The target is U6 snRNA-associated Sm-like protein LSm5.

Target sequence: MNMAATPATNQSQLLPLELVDKCIGSRIHIVMKTDKEIVGTLLGFDDFVNMVLEDVTEFEITPEGRRITKLDQILLNGNNITMLIPGGEGPEV

Starting nanobody sequence: DVQLVESGGGLVQPGGSLRLSCAASGFISSDSAMGWFRQAPGKEREFIGAIFLRNGTPFYAVSEKGRFTISRDNSKNTLYLQMNSLRPEDTAVYYCAAFVFKYPSGDYHRYWGQGTLVTVSS

Predicted complex (target, then binder):
């Protein structure tokens, strides 16, 4: 299944929250509005698709190249999410 | 500027109950989250459950079913973990965590308490 969210609050309201709920406890790949992508285990989310994740790998494109950062737990703001990909391992994994 | 202090840990017999408290100080915005983690000897820190402060509905690790309950007292800025039917495998240091958005930047900061030890043994 190919899902995409647009970078506007109106489009995040169109995401099927039931699909996000099925990703709880599983790996999820998140494309941010910035040049960042996040892969982590989804611990939970709220009605605004703010998310708590653990075992996180962050991929960032910088002028010096790609930066990869490991993070234990993070909170993501739902307004910054462009696309959700269930089960993804991120770019070039 | 955010500080978290856990309390309520101790020695308890199998089958017993404990209620842990996490007193928070400092500013925590309503779109933040707070939760509980634990770390048993020789293991990595394990998620138990959390609550988003705006809606107040807790969520739990998929593996955690039915024995632990998270609640919050907004008037005291305190998060609770009620643990029932405790087993020796629940022996761990229990940590409170807060994931707090900082405005106007929108970045988040992660805060941990010092932990409270729970020992379940006969």
């Amino acid at each position: 299944m190919n899902m995409a969210a647009t970078p506007a609050t109106n489009q995040s309201q169109l995401l099927p929250l039931e699909l996000v709920d099925k990703c709880i406890g599983s790996r999820i790949h998140i494309v941010m509005k910035t040049d960042k992508e996040i892969v982590g285990t989804l611990l939970g989310f709220d009605d605004f698709v703010n998310m708590v994740l653990e075992d996180v790998t962050e991929f960032e494109i910088t002028p010096e190249g790609r930066r990869i950062t490991k993070l234990d737990q993070i909170l993501l703001n739902g307004n910054n999410i462009t696309m959700l990909i269930p089960g993804g391992e991120g770019p070039e994994v | 500027d955010v500080q978290l202090v856990e309390s309520g840990g101790g020695l308890v017999q199998p089958g017993g109950s404990l209620r842990l408290s996490c007193a928070a100080s400092g500013f925590i915005s309503s779109d933040s989250a707070m939760g509980w983690f634990r770390q048993a000897p020789g293991k990595e820190r394990e998620f138990i459950g959390a609550i988003f402060l705006r809606n107040g509905t807790p969520f739990y690790a998929v593996s955690e079913k039915g024995r632990f309950t998270i609640s919050r007292d907004n008037s005291k800025n305190t998060l609770y973990l009620q643990m029932n039917s405790l087993r020796p495998e629940d022996t761990a240091v229990y940590y409170c965590a807060a994931f707090v958005f900082k405005y106007p930047s929108g970045d988040y900061h992660r805060y941990w308490g010092q932990g409270t030890l729970v020992t379940v043994s006969s």

All structures and outcomes here are computed predictions, with nothing measured experimentally.

## Candidate 1

What happens when the binder takes F52M in CDR2 and F99V in CDR3?

The candidate ranks far lower than the start, which remains the incumbent. Binder Phe52 lies across target Gly44, Phe45, Asp46, Asn50, Met51, Val52 and Leu75, while binder Phe99 meets target Val52, Gln73 and Leu75. The mutant has no reliable placement. Lost aromatic packing is a likely cause, though neither mutation can be singled out.

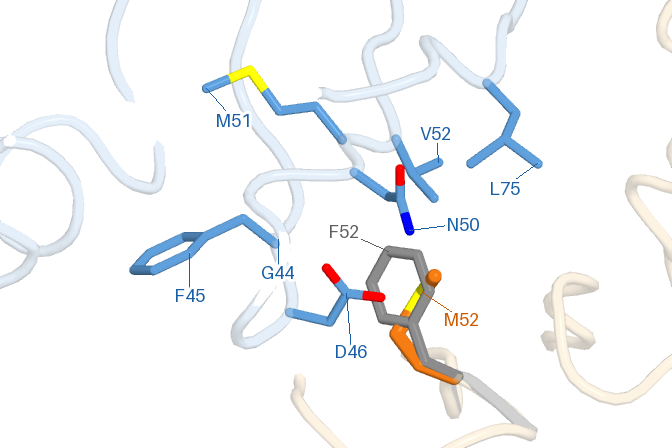
F52M overlaid on the incumbent's pose, old side chain gray and new orange, with target Gly44, Phe45, Asp46 and their neighbors blue. Here and below, any dashes link polar atoms that lie close in one sampled model; the text follows the consensus of the predictions, so the two can differ.

## Candidate 2

How do D31P in CDR1 and N55L in CDR2 fare?

Together they rank lower. Binder Asp31 only grazes target Leu75, as binder Asn55 does target Asp46, and the mutant's position is uncertain. Such faint contacts explain little, although proline could restrict the loop and leucine could leave a greasy surface exposed.

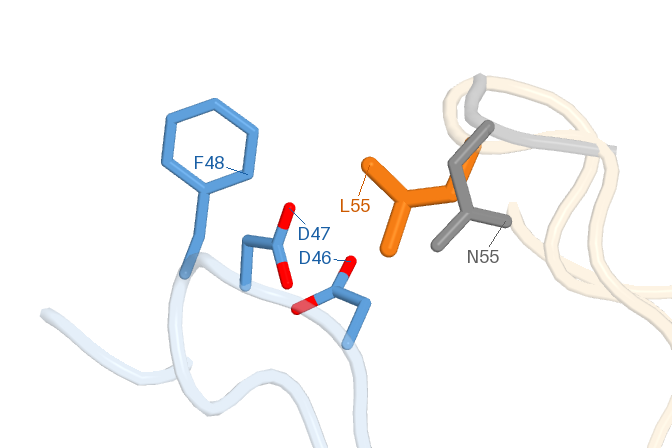
N55L overlaid on the incumbent's pose, near target Asp46, Asp47 and Phe48.

## Candidate 3

What does F59G do in CDR2?

It ranks far lower. Binder Phe59 covers target Leu43, Gly44 and Val52, and with glycine no dependable pose emerges. Removing the side chain probably uncovers this nonpolar patch and may loosen the binder's backbone.

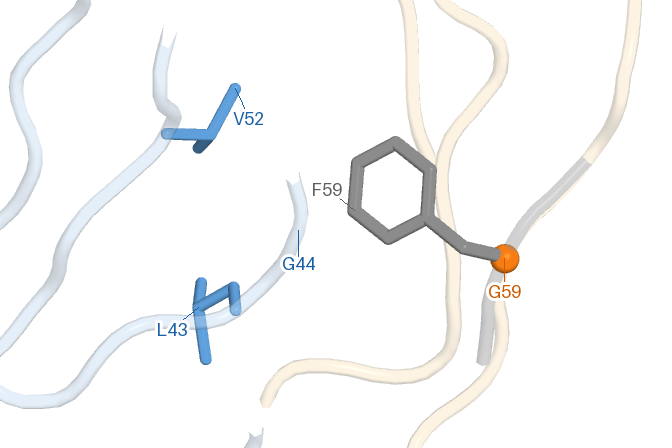
F59G overlaid on the incumbent's pose, with target Leu43, Gly44 and Val52.

## Candidate 4

Where does A33V in CDR1, paired with R110H in CDR3, place the design?

Lower than the incumbent. Binder Ala33 brushes target Val52 and Leu75, and binder Arg110 brushes target Asp72 and Gln73. Valine might crowd the interface, and histidine gives up most of the positive charge, but the new pose is too uncertain to test either explanation.

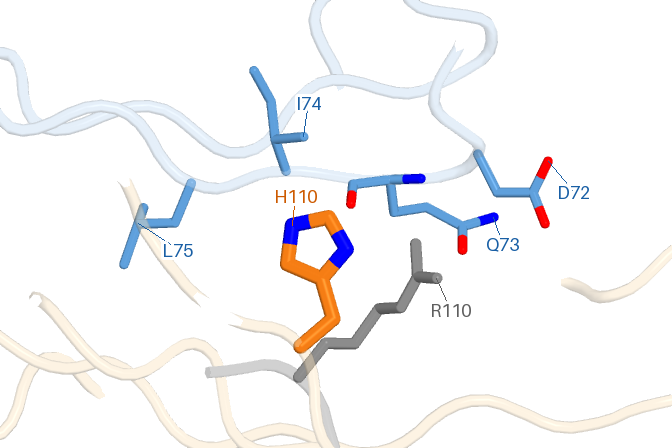
R110H beside target Asp72, Gln73, Ile74 and Leu75.

## Candidate 5

How does the CDR1 mutation D31N compare?

It ranks higher and becomes the incumbent. Binder residue 31 makes only glancing contact with target Leu75 before and after, so contacts do not explain the gain. Shedding a negative charge while keeping the side chain's shape may suit a target with acidic residues around this site.

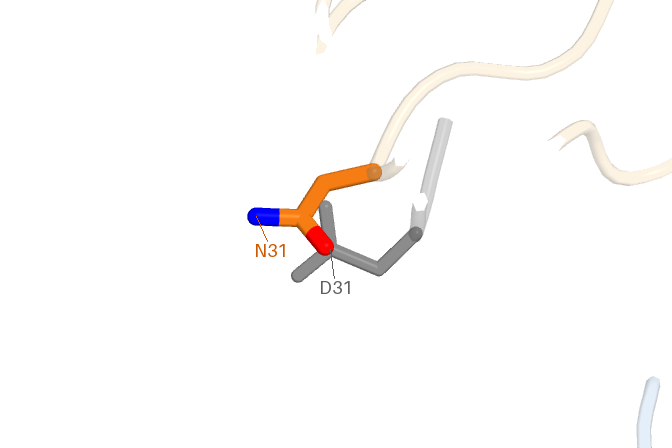
D31N, with no target residue close enough to draw.

## Candidate 6

What follows from R54S in CDR2 with R110N in CDR3?

The pair ranks higher, and both mutations carry forward. Binder residue 54 trades a light touch on target Phe48 for one on Asp46. In the incumbent's model, binder Arg110 rests against target Asp72 and Gln73, forming a salt bridge with the former and a hydrogen bond with the latter. Its replacement, Asn110, hydrogen-bonds to the backbone of target Gln73. The salt bridge thus appears dispensable, though the credit cannot be divided between the mutations.

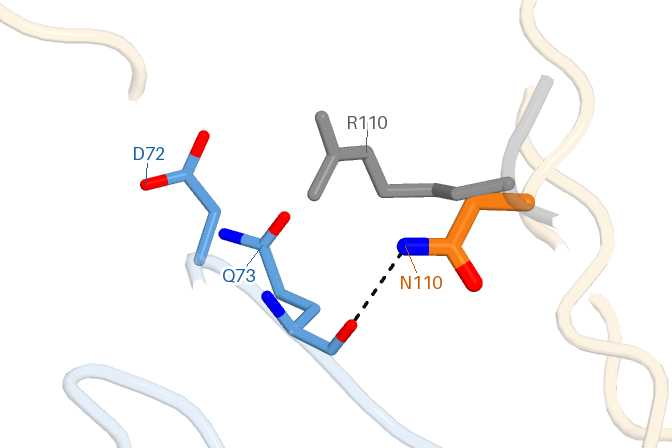
R110N beside target Asp72 and Gln73.

## Candidate 7

What is the effect of S29F in CDR1 plus F101R in CDR3?

This candidate ranks lower. Binder residue 29 has no lasting contact with the target in either form. Binder Phe101 sits against target Asn77, whereas arginine only skims target Leu75. The lost ring is a plausible cause, but this pair does not isolate it.

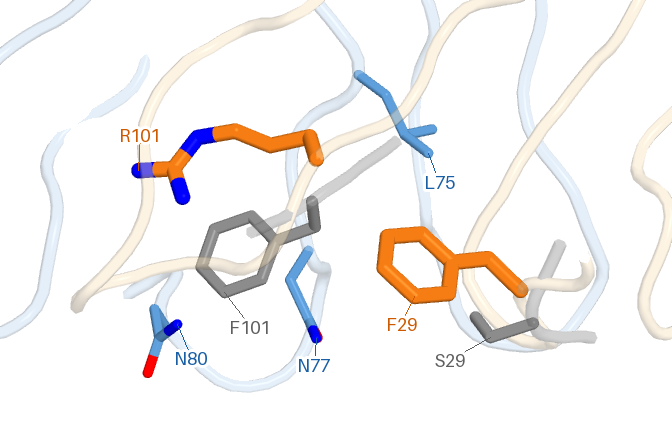
F101R and S29F, with target Leu75, Asn77 and Asn80.

## Candidate 8

How does the design respond to F59Y in CDR2 and N110H in CDR3?

It ranks far lower. In the incumbent, binder Phe59 covers target Leu43, Gly44 and Val52, and binder Asn110 bonds to the backbone of target Gln73. The mutant cannot be placed reliably. Tyrosine's hydroxyl may fit poorly on that nonpolar patch, though histidine could also contribute.

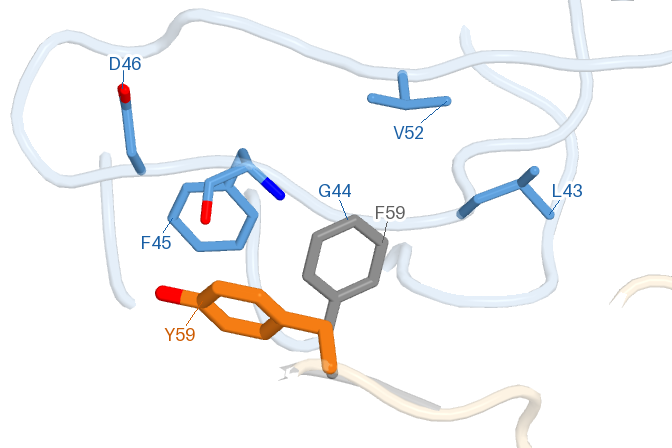
F59Y overlaid on the incumbent's pose, with target Leu43 through Asp46 and Val52.

## Candidate 9

What comes of F99N in CDR3?

The result ranks far lower. Binder Phe99 presses against target Val52 and Gln73, while the asparagine variant yields no trustworthy pose. A short polar amide probably cannot replace the ring's broad nonpolar surface.

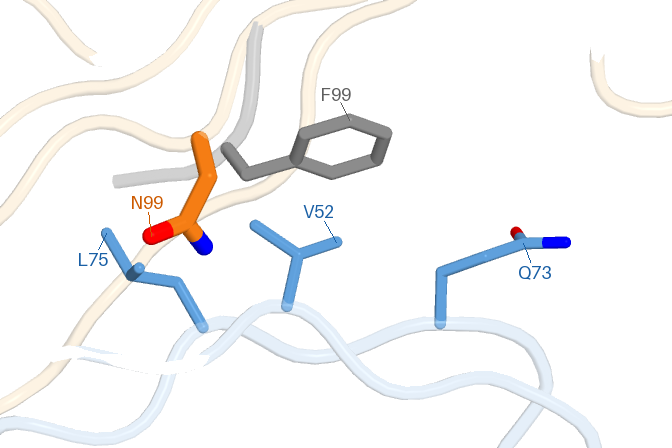
F99N overlaid on the incumbent's pose, with target Val52, Gln73 and Leu75.

## Candidate 10

What if CDR3 takes both F99W and F101R?

The combination ranks far lower. Binder Trp99 keeps phenylalanine's contacts with target Val52 and Gln73 and adds Ile74 and Leu75. Binder Arg101 scarcely reaches target Asn77, where the old ring packed. The drop exceeds that of candidate 7, which also carries F101R, suggesting that tryptophan's bulk is a burden despite its wider reach.

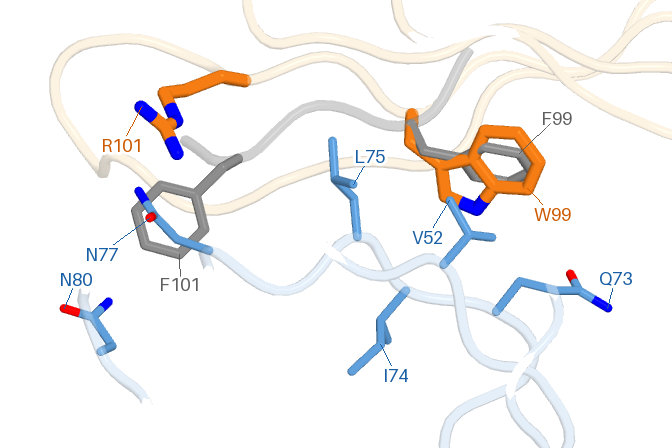
F99W and F101R among target Val52, Gln73, Ile74, Leu75, Asn77 and Asn80.

## Candidate 11

Where does P104D in CDR3 land?

It ranks higher and takes over as incumbent. Binder Pro104 has no consistent target contact, but aspartate lies against target Asn77 and hydrogen-bonds to both Asn77 and Asn80. A carboxylate is a good acceptor for amide donors, which plausibly outweighs the loss of packing between binder Tyr108 and target Ile74. Removing proline may also let the loop settle differently.

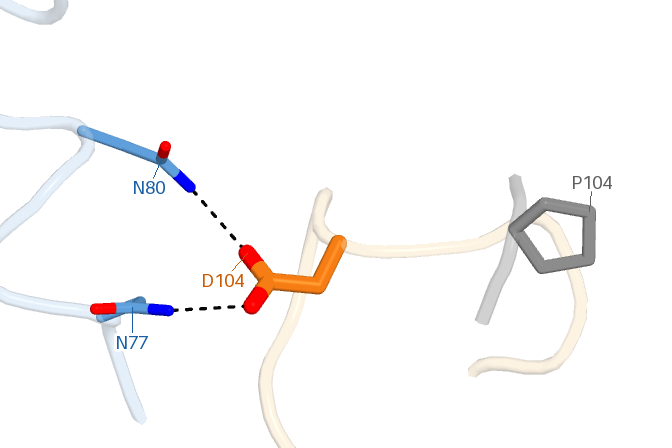
P104D near target Asn77 and Asn80, with the old binder overlaid on the new pose.

## Candidate 12

How does F101R fare alone in CDR3?

It ranks lower. Binder Phe101 now nestles among target Asn50, Leu75, Leu76 and Asn77, of which arginine keeps only Asn77. Binder Lys102 loses its backbone hydrogen bond to target Leu75, and binder Tyr103 leaves target Met32 and Lys36. New contacts from binder Tyr108 to target Glu58, Leu71 and Ile74 do not compensate. The phenyl ring seems to help seat the neighboring loop.

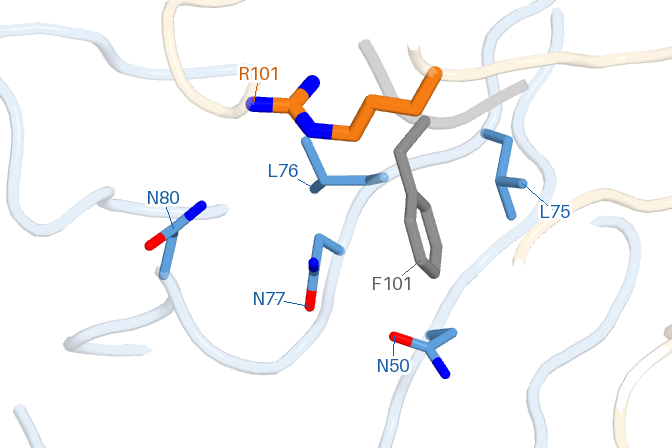
F101R among target Asn50, Leu75, Leu76, Asn77 and Asn80.

## Candidate 13

What does Y103E change in CDR3?

The design ranks lower. Binder Tyr103 spans target Met32, Lys36, Ile38, Glu58 and Leu76 and hydrogen-bonds to Glu58. Glutamate merely grazes target Asn77, and the hydrogen bonds from binder Lys102 to target Leu75 and binder Asp104 to target Asn77 disappear. Glutamate probably suffers from lacking a ring and from repulsion by target Glu58.

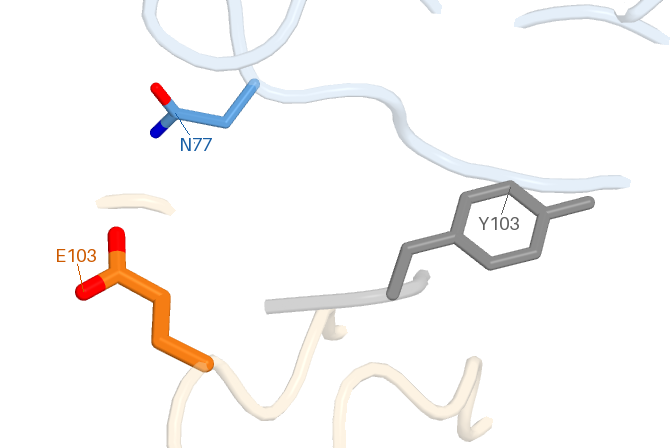
Y103E near target Asn77, with the old binder overlaid on the new pose.

## Candidate 14

How does F52R in CDR2 rank?

Far lower than the incumbent. Binder Phe52 covers target Gly44, Phe45, Asp46, Asn50, Val52 and Leu75, and arginine leaves the pose unresolved. Even with an acidic residue nearby, this surface appears to favor a flat hydrophobic ring over a flexible, charged chain.

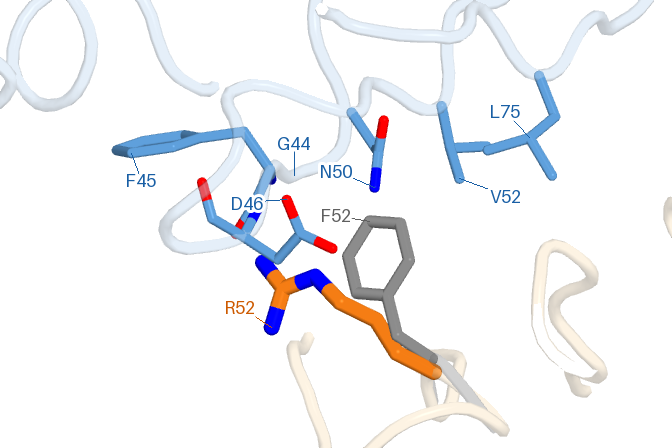
F52R overlaid on the incumbent's pose, with target Gly44, Phe45, Asp46, Asn50, Val52 and Leu75.

## Candidate 15

What happens when F101Y adds a hydroxyl in CDR3?

The candidate ranks lower. Binder Phe101's packing against target Asn50, Leu75, Leu76 and Asn77 gives way to faint contact with Leu75 and Asn80. As with arginine, binder Lys102 loses its backbone bond and binder Tyr103 leaves target Met32 and Lys36. Aromaticity alone seems insufficient, perhaps because a longer side chain with a polar tip does not fit.

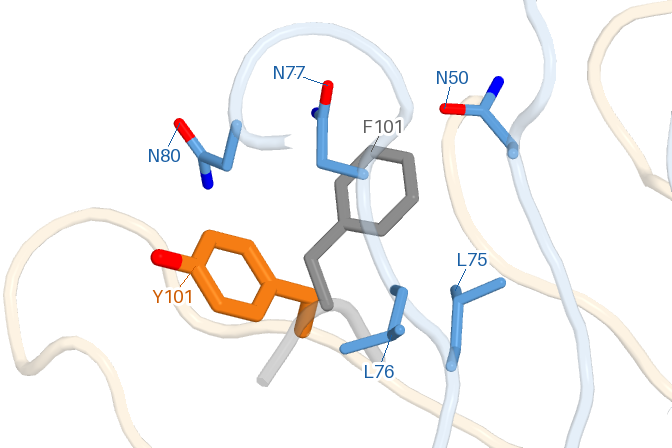
F101Y among target Asn50, Leu75, Leu76, Asn77 and Asn80.

## Candidate 16

Where does N110D in CDR3 place the design?

It ranks about level, and the incumbent stays. Binder Asn110 hydrogen-bonds to the backbone of target Gln73, while aspartate only brushes that residue. This bond apparently contributes little.

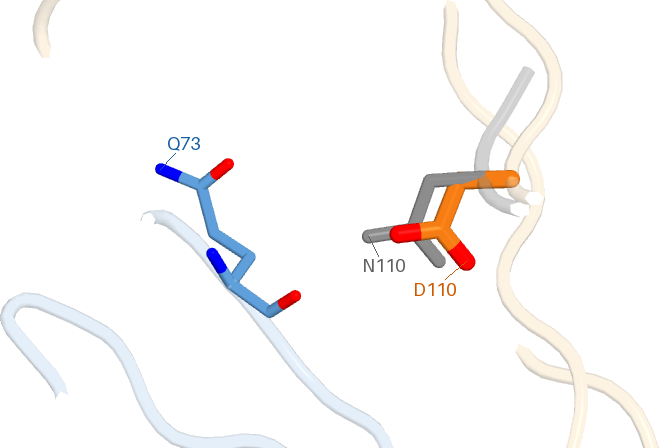
N110D beside target Gln73.

## Candidate 17

What is the effect of F59L in CDR2?

It ranks far lower. Binder Phe59 rests on target Leu43, Gly44 and Val52, but the leucine variant has no convincing placement. Hydrophobicity alone appears inadequate, possibly because a branched chain cannot lie over the target's glycine as a flat ring can.

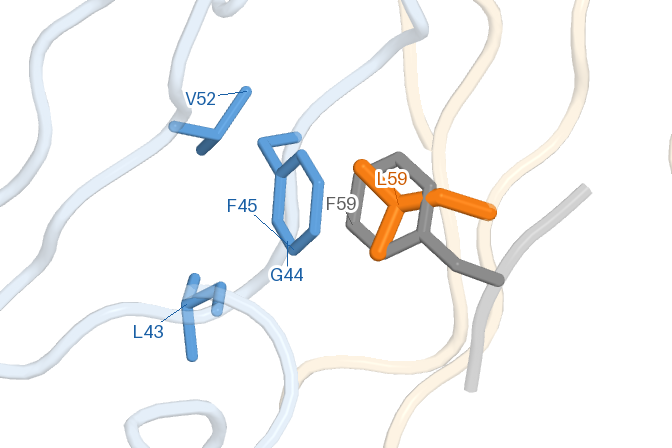
F59L with target Leu43, Gly44, Phe45 and Val52.

## Candidate 18

How do F52T in CDR2 and D104S in CDR3 fare together?

They rank far lower. Binder Thr52 hydrogen-bonds to target Asp46 but retains only target Asn50 from the ring's broad footprint. Binder Ser104 loses aspartate's bonds to target Asn77 and Asn80. The whole binder shifts, its Phe37 moving from target Gln73 to Leu43 and its Phe59 from target Leu43 to Phe45 and Asp46. Both mutations remove apparent anchors, so either may contribute.

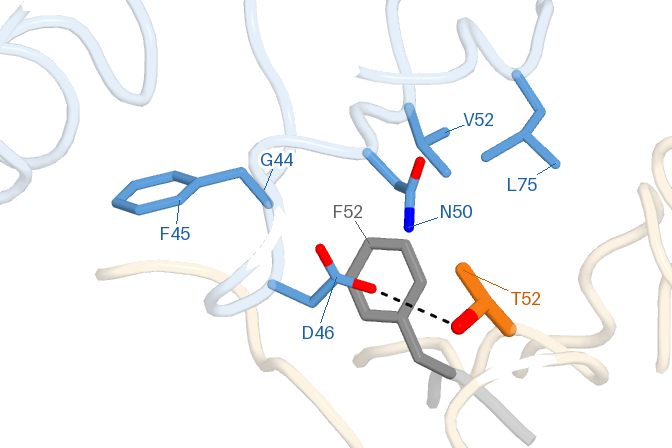
F52T with target Gly44, Phe45, Asp46, Asn50, Val52 and Leu75.

## What the predictions favor

Candidate 11 is the best design overall. It carries D31N, R54S, P104D and R110N and ranks far higher than the start.

Final sequence: DVQLVESGGGLVQPGGSLRLSCAASGFISSNSAMGWFRQAPGKEREFIGAIFLSNGTPFYAVSEKGRFTISRDNSKNTLYLQMNSLRPEDTAVYYCAAFVFKYDSGDYHNYWGQGTLVTVSS

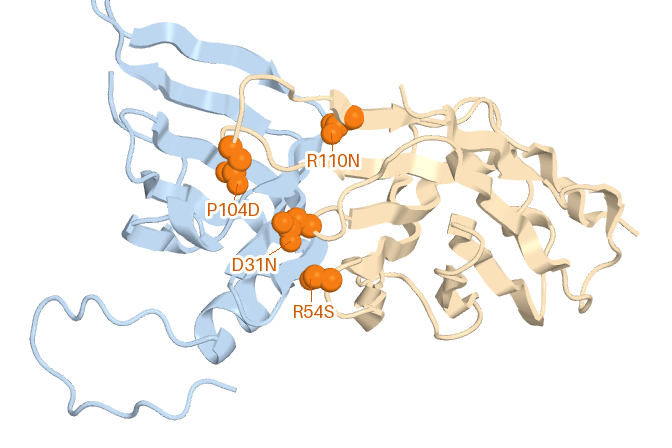
The final complex, with the target pale blue, the binder pale orange and side chains that differ from the start as orange spheres.

The predictions favor aromatic rings laid across the target's strands. Binder Phe52 and Phe59 cover the surface around target Gly44 and Val52, binder Phe99 meets target Gln73, and binder Phe101 sits by target Asn50 and Leu75 through Asn77. The binder's framework extends this surface, with Phe37 and Trp112 on target Gln73, Phe47 on target Leu43, and Val62 on target Ile24.

Around that core, the models favor well-placed hydrogen bonds from CDR3: tyrosine at 103 to target Glu58, aspartate at 104 to target Asn77 and Asn80, and the backbone of Lys102 to that of target Leu75. At the binder's periphery, short polar residues do well, with asparagine at 31 and serine at 54 alongside asparagine or aspartate at 110.

The rankings argue against glutamate at binder position 103 and against replacing phenylalanine at 52, 59, 99 or 101. Every candidate that changes one of those rings ranks lower, even with a substitute as similar as leucine or tyrosine.